# Tuning a nanobody against a helix-turn-helix protein

The target is a helix-turn-helix domain-containing protein, or possibly one domain of it.

Target sequence: MYLTIEETAEYLSMPAAAVEKLVQQKKIRAIFDGEQYLIYKEQFKTHLEQMEKYKRLVEEVLNEPIPEDRDIKDED

The site combines helical residues E20, V23 and Q24 with loop residues Y2, K26, R29 to G34, Y37, L38 and Y40. The binder is a 117-residue nanobody whose binding loops are CDR1, CDR2 and CDR3.

Starting binder: QVQLQESGGGLVQPGGSLRLSCAASGSLSDFNSVGWYRQAPGKQRELVAAIDDGGDTLYADSVKGRFTISRDNAKNTVYLQMNSLKPEDTAVYYCTATYGAKGKQYWGQGTQVTVSS

The two are predicted to dock like this:
Amino acid sequence: MYLTIEETAEYLSMPAAAVEKLVQQKKIRAIFDGEQYLIYKEQFKTHLEQMEKYKRLVEEVLNEPIPEDRDIKDED
Amino acid sequence: QVQLQESGGGLVQPGGSLRLSCAASGSLSDFNSVGWYRQAPGKQRELVAAIDDGGDTLYADSVKGRFTISRDNAKNTVYLQMNSLKPEDTAVYYCTATYGAKGKQYWGQGTQVTVSS
């Protein structure tokens, strides 16, 4: 089952901007369908320890400015 | 700059098979997802198949069970195995790679697939 970024944010109880940043950082896997990212829900279907991992990553993201998207060949 | 080069297209009879390949100049693991789109004459471009860095896949309903996307990060190559081809599969097939939160896409030049008796 695939979720949008907004649906993923609701499912994980986190802000949509945090999900976007985690996608940009490749910490959440997502497939682009030509209009938006779709996120496979089963990547989150894990033990409570995996849920704590995502909560910690969200806290780190919310304490940093949201970077602009960049081409992969722009910088390191 | 990322460059994508498709190969493996051609003419095939209905029921036949083809394997498309897409070689990337940069590392495929740098992208959020890689995949294949196709565009038939007079139609809008449509997603055929996509795969993320963890191996999860997405297929158009019209190709499920017939097409298989895979990637080989060591060879920096994405494959589309197309089985049980139908005339409706006739199109130019484009390799794509997608990066970033806004989904910036890089495109190959396309390879023609023609399914005809």
């Amino acid at each position: 089952m695939y979720l949008t970024i907004e649906e993923t944010a609701e499912y994980l109880s986190m802000p949509a901007a945090a999900v976007e940043k985690l996608v940009q950082q490749k910490k959440i896997r997502a497939i682009f369908d030509g209009e938006q990212y779709l996120i496979y829900k089963e990547q989150f279907k894990t033990h409570l320890e995996q849920m704590e991992k995502y909560k910690r990553l969200v806290e780190e993201v919310l304490n940093e400015p949201i970077p602009e998207d960049r081409d992969i060949k722009d910088e390191d | 700059q990322v460059q994508l080069q498709e190969s493996g297209g051609g003419l095939v009879q209905p029921g036949g098979s083809l394997r498309l390949s897409c070689a990337a100049s940069g590392s495929l693991s740098d992208f959020n997802s890689v995949g294949w789109y196709r565009q038939a004459p007079g139609k809008q471009r449509e997603l055929v198949a996509a795969i993320d860095d963890g191996g999860d896949t997405l297929y158009a309903d019209s190709v499920k069970g017939r097409f298989t996307i895979s990637r080989d990060n060591a060879k920096n190559t994405v494959y589309l195995q197309m089985n049980s081809l139908k005339p409706e599969d006739t199109a130019v097939y484009y390799c794509t790679a997608t990066y970033g939160a806004k989904g910036k896409q890089y495109w190959g030049q396309g390879t023609q697939v023609t399914v005809s008796s």

Every structure and binding outcome here is computed, and nothing is measured. Numbering runs sequentially along each chain, without an antibody scheme. Each round changes the best binder so far, called the parent, and is judged against it.

## Round 1

The starting binder has no reliable pose, so no contacts can be assigned to its S33 (CDR1) or D56 (CDR2). Are S33D and D56V expected to enhance or reduce affinity?

Result: They are expected to enhance it, and both carry forward. Binder D33 packs against target I31 and hydrogen-bonds to the backbone of target F32. Binder V56 rests on target Y2 and Y40, whose rings probably suit a nonpolar neighbor better than a charged one. Either change could drive the gain.

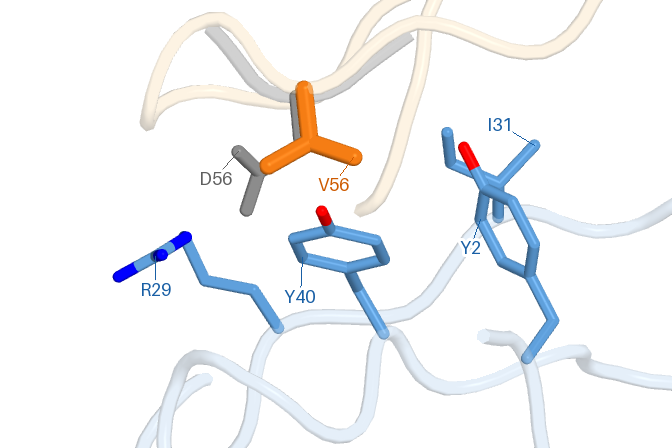
D56V near target Y2, R29, I31 and Y40, with the old side chain gray, the new one orange and target residues blue. Only one of the repeated predictions is pictured each time, with dashes for its possible hydrogen bonds; the text counts only contacts that most of the models share.

## Round 2

In CDR3, binder G100 makes a backbone hydrogen bond to target Y37, and binder A101 lies against target E20 and Q24. Is there any binding benefit from G100D and A101E?

Result: None; they are a large predicted liability, and no reliable pose remains. Larger side chains may crowd this close approach, and added negative charge may repel target E20.

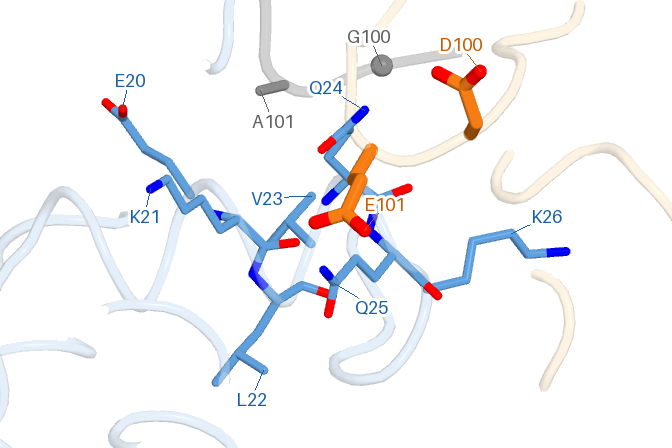
G100D and A101E laid onto the parent's pose, near target E20 to K26.

## Round 3

Target K26 forms a hydrogen bond with the backbone of binder S29 (CDR1) and a salt bridge with binder D53 (CDR2). Do S29R and D53N reduce affinity?

Result: No, predicted affinity increases, and this becomes the parent. Binder R29 only grazes target K26, while binder N53 brushes target K26 and R29. Both earlier bonds are gone, so the contacts do not explain the gain.

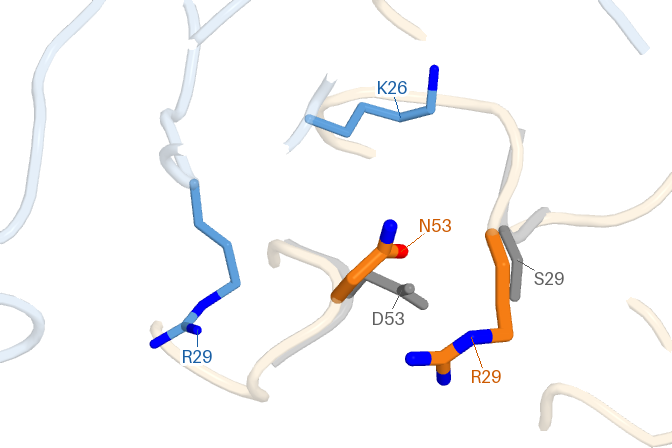
S29R and D53N with target K26 and R29.

## Round 4

Binder L28 (CDR1) has no consistent target contact. Binder D33 meets target I31 and F32, and binder V56 meets target Y2 and Y40. Is binding gained or reduced with L28I, D33S and V56D?

Result: Predicted binding is sharply reduced, and the pose becomes uncertain. Undoing round 1 probably removes useful anchors, though L28I may contribute.

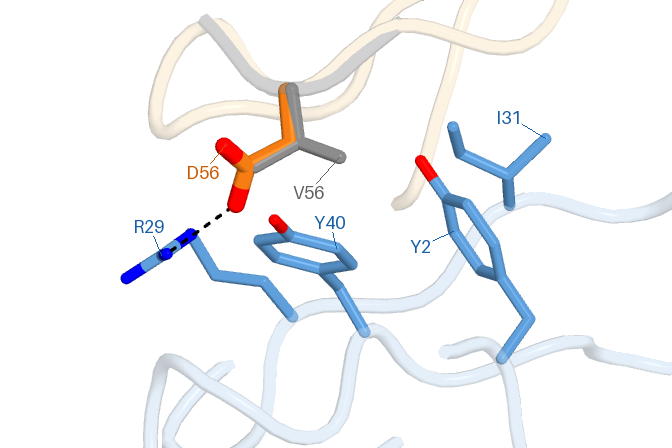
V56D with target Y2, R29, I31 and Y40.

## Round 5

Binder F31 (CDR1) skims target K26. In CDR3, binder Y99 skims target K26 and Y37, and binder K104 skims target D74. Are F31Y, Y99F and K104E expected to enhance or reduce affinity?

Result: They are expected to enhance it, and all three join the parent. Binder Y31 and F99 keep the same light contacts, while E104 has no lasting one. Elsewhere, binder L58 gains packing against target D33. A subtle shift in seating may help, but no single change can be credited.

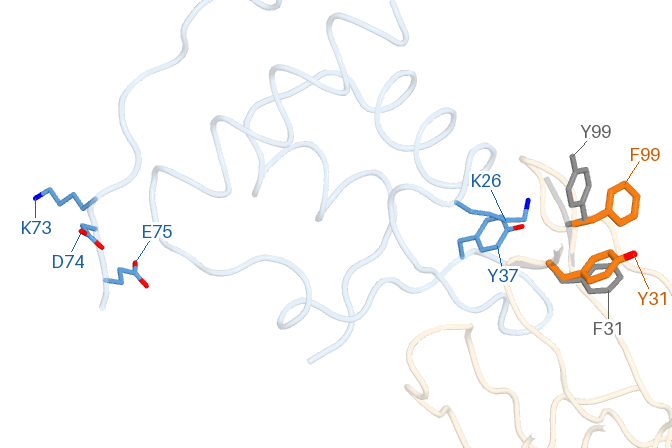
F31Y and Y99F with target K26, Y37, K73, D74 and E75.

## Round 6

Binder N32 (CDR1) packs against target K26 and Y37 and hydrogen-bonds to the latter. Binder A50 (CDR2) lightly touches target I31. Do N32V and A50F bring any binding benefit?

Result: None; the predicted cost is large, and the binder has no dependable placement. Valine's side chain cannot hydrogen-bond, and phenylalanine may not fit in alanine's space.

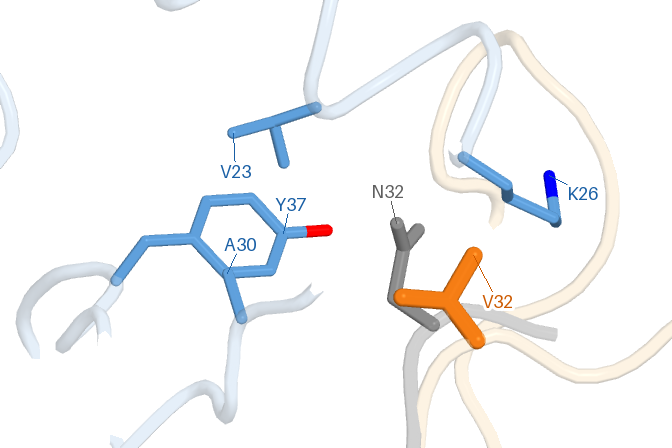
N32V laid onto the parent's pose, near target V23, K26, A30 and Y37.

## Round 7

Binder L58 (CDR2) sits against target Y2, I31 and D33, and binder K102 (CDR3) forms a salt bridge with target E20. Do L58F and K102R reduce affinity?

Result: Yes, modelled affinity falls steeply. Binder F58 keeps target Y2 and I31 but trades target D33 for L38. Binder R102 loses the salt bridge and just brushes target F32 and Y37. Keeping the charge does not preserve the pairing, perhaps because arginine's shape differs or the ring shifts the fit.

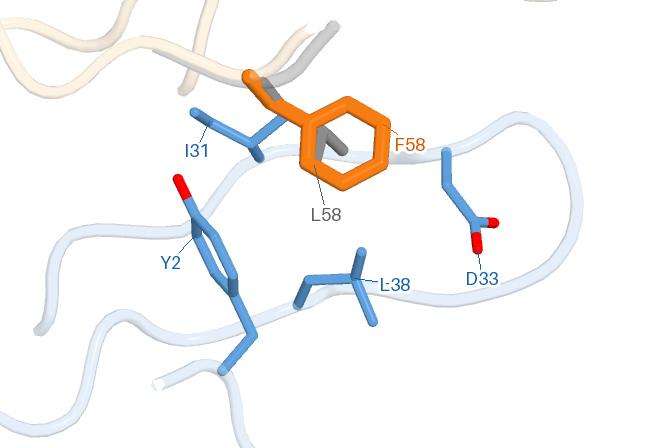
L58F with target Y2, I31, D33 and L38.

## Round 8

Binder Y31 grazes target K26. Binder D52 (CDR2) packs against target R29 and I31, forming a salt bridge with that arginine. Is binding gained or reduced with Y31D and D52E?

Result: It is greatly reduced in the prediction, with no settled pose. Glutamate's extra carbon may misplace the charge, or losing the ring at binder position 31 may unsettle CDR1.

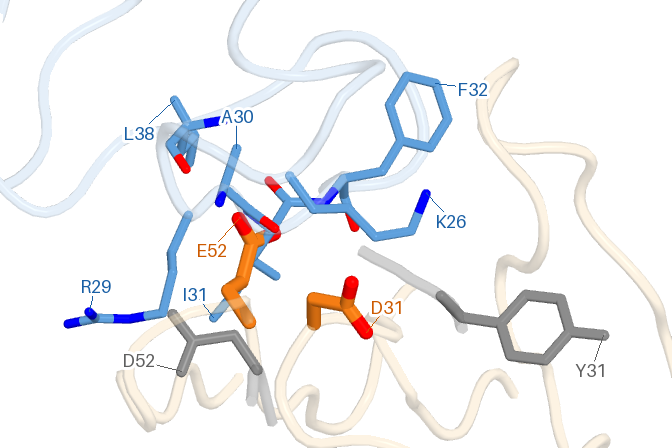
Y31D and D52E laid onto the parent's pose, near target K26, R29 to F32 and L38.

## Round 9

Binder N32 hydrogen-bonds to target Y37, binder D33 to the target F32 backbone, and binder K102 pairs with target E20. Are N32V, D33W and K102N expected to enhance or reduce affinity?

Result: They are expected to reduce it severely, and the pose is unresolved. Three polar links are at stake together, so their shares cannot be separated.

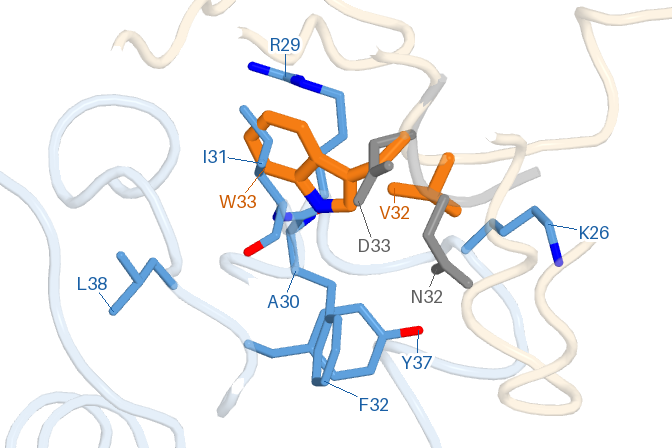
N32V and D33W laid onto the parent's pose, near target K26, R29 to F32, Y37 and L38.

## Round 10

Binder N32 contacts target K26 and Y37, while binder L58 contacts target Y2, I31 and D33. Is there any binding benefit from N32L and L58G?

Result: None; they are a major predicted liability, leaving no trustworthy pose. Leucine resembles asparagine in size but lacks its polar amide, and glycine probably leaves a gap where L58 packed.

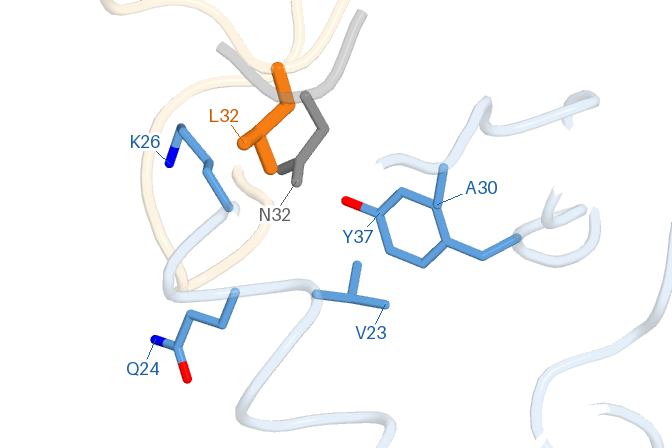
N32L laid onto the parent's pose, near target V23, Q24, K26, A30 and Y37.

## Round 11

Binder T98 (CDR3) rests on target F32 and Y37, and binder L58 on target Y2, I31 and D33. Do L58F and T98L reduce affinity?

Result: Yes, computed affinity drops substantially, and placement is uncertain. Both side chains grow, which may overfill already snug contacts.

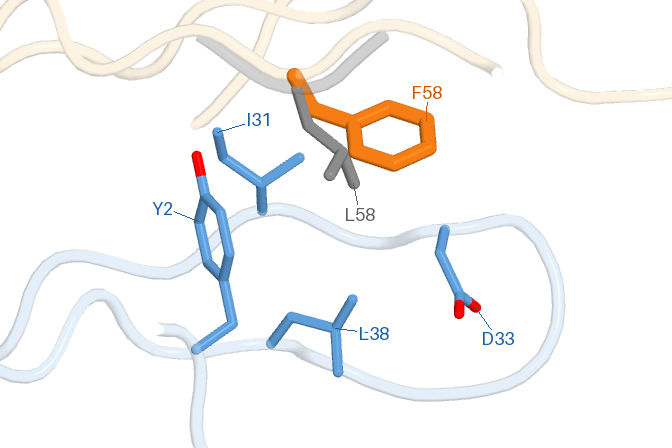
L58F laid onto the parent's pose, near target Y2, I31, D33 and L38.

## Round 12

Binder F99 brushes target K26 and Y37, while binder L58 packs against target Y2, I31 and D33. Is binding gained or reduced with L58F and F99L?

Result: Predicted binding is much reduced. Binder F58 again swaps target D33 for L38, and binder L99 grazes only target Y37. Three poor outcomes with F58 suggest the ring fits badly, although it never appears alone.

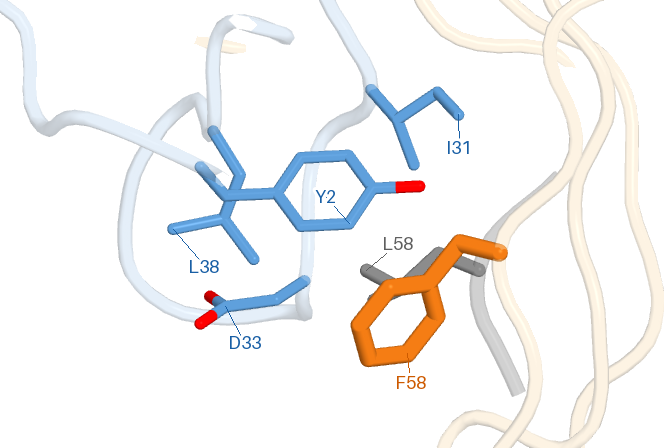
L58F with target Y2, I31, D33 and L38.

## Round 13

Binder R29 only skims target K26, and binder L58 lies on target Y2, I31 and D33. Are R29G and L58T expected to enhance or reduce affinity?

Result: They are expected to reduce it greatly, with no reliable pose. Threonine is shorter and more polar than leucine and may pack poorly, while glycine may loosen CDR1.

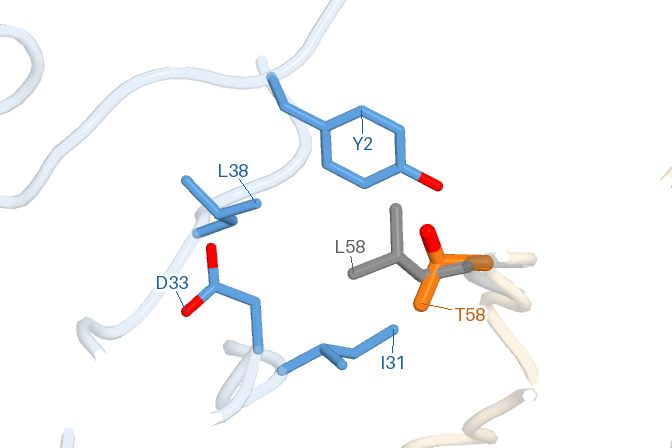
L58T laid onto the parent's pose, near target Y2, I31, D33 and L38.

## Round 14

Binder D33 and D52 both touch target I31. The first also bonds to the target F32 backbone, the second to target R29. Do D33L and D52W offer any binding benefit?

Result: None; the predicted loss is large, and no clear pose emerges. Although target I31 is hydrophobic, nonpolar bulk probably cannot replace the hydrogen bond and salt bridge beside it.

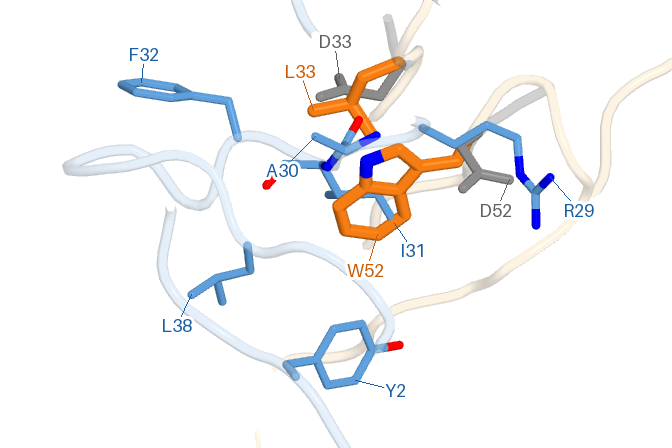
D33L and D52W laid onto the parent's pose, near target Y2, R29 to F32 and L38.

## Round 15

Binder D30 (CDR1) lightly contacts target K26, and binder A101 now packs against target Q24. Do D30R and A101R reduce affinity?

Result: Yes, predicted affinity falls far, and the pose is undefined. Arginine at binder position 30 may repel target K26. At position 101, both charges have now accompanied large losses, suggesting limited room.

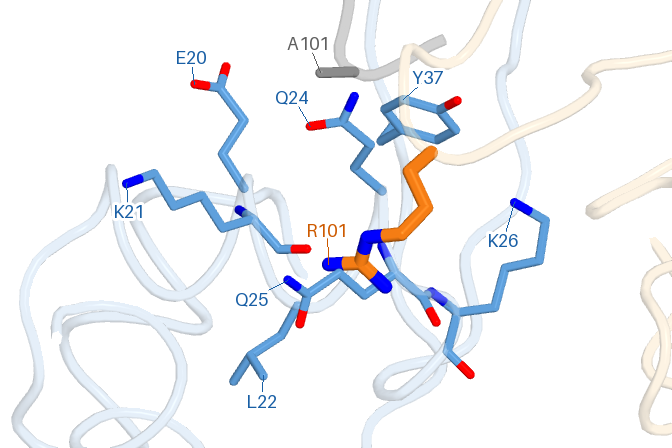
A101R laid onto the parent's pose, near target E20 to L22, Q24 to K26 and Y37.

## Round 16

Binder V56 packs against target Y2 and Y40, and binder F99 grazes target K26 and Y37. Is binding gained or reduced with V56Q and F99L?

Result: Predicted binding is reduced, though less than in round 12. Binder Q56 hydrogen-bonds to target Y2 and still packs against target Y40. Binder L99 brushes only target Y37, and binder L58 loses target D33. The new bond apparently does not make up for the lost packing.

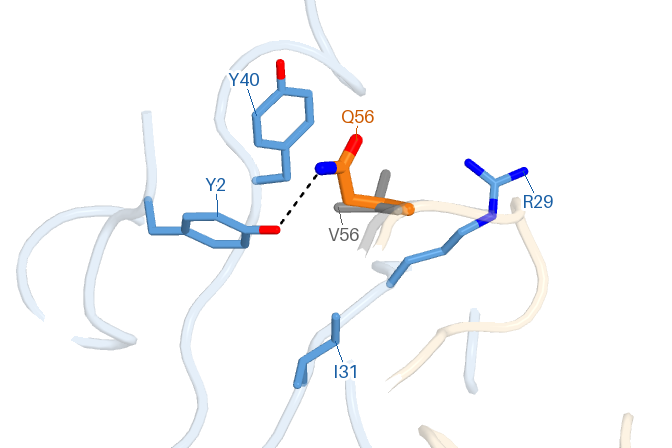
V56Q with target Y2, R29, I31 and Y40.

## Round 17

Binder D30 skims target K26, binder N53 skims target R29, and the backbone of binder G100 bonds to target Y37. Are D30E, N53H and G100R expected to enhance or reduce affinity?

Result: They are expected to reduce it sharply, leaving placement uncertain. As in round 2, a side chain at binder position 100 may obstruct the backbone's approach, though the other changes could matter.

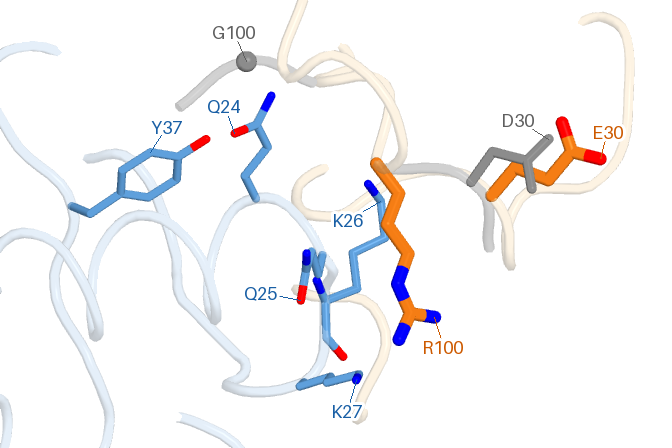
D30E and G100R laid onto the parent's pose, near target Q24 to K27 and Y37.

## Round 18

Binder N32 hydrogen-bonds to target Y37, and binder D33 to the target F32 backbone. Is there any binding benefit from N32D and D33W?

Result: None; they are a heavy predicted liability, without a dependable pose. Aspartate keeps asparagine's shape but loses its hydrogen-bond donor, and tryptophan may be too bulky beside target I31.

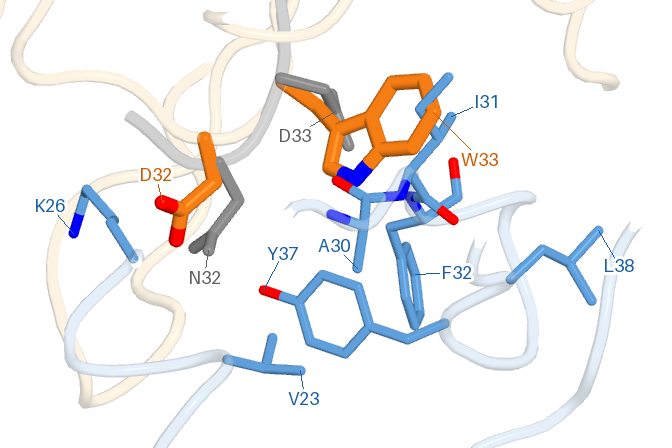
N32D and D33W laid onto the parent's pose, near target V23, K26, A30 to F32, Y37 and L38.

## The best design

The round 5 design is best overall, carrying S29R, F31Y, S33D, D53N, D56V, Y99F and K104E. It is predicted to bind far better than the start, with moderate confidence in its interface.

Final binder: QVQLQESGGGLVQPGGSLRLSCAASGSLRDYNDVGWYRQAPGKQRELVAAIDNGGVTLYADSVKGRFTISRDNAKNTVYLQMNSLKPEDTAVYYCTATFGAKGEQYWGQGTQVTVSS

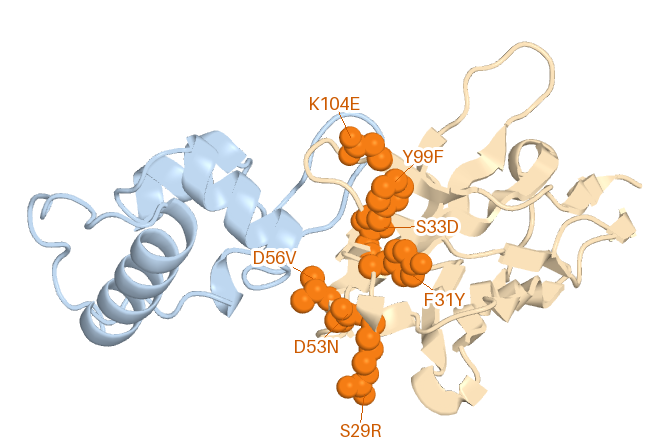
The final complex, with the target pale blue, the binder pale orange and side chains that differ from the start as orange spheres.

## What this target wants

The predictions favor short polar side chains at three binder positions: N32 for target Y37, D33 for the target F32 backbone, and D52 for target R29. They favor medium aliphatic ones nearby: V56 on target Y2 and Y40, and L58 on target Y2, I31 and D33. Between these, the backbone of binder T57 bonds to target Y2.

In CDR3, they favor compact T98, G100 and A101 against target F32, Y37 and Q24, with K102 reaching target E20. The framework also contributes: binder Y37 hydrogen-bonds to the target G34 backbone, and binder L47 packs against target D33.

The predictions disfavor nonpolar or bulky replacements at binder positions 32, 33 and 52, large charged residues at 100 and 101, and rings or smaller residues at 58. Even D52E and K102R, which preserve charge, accompany large predicted losses. Since changes always come in groups, each single-position preference remains an inference.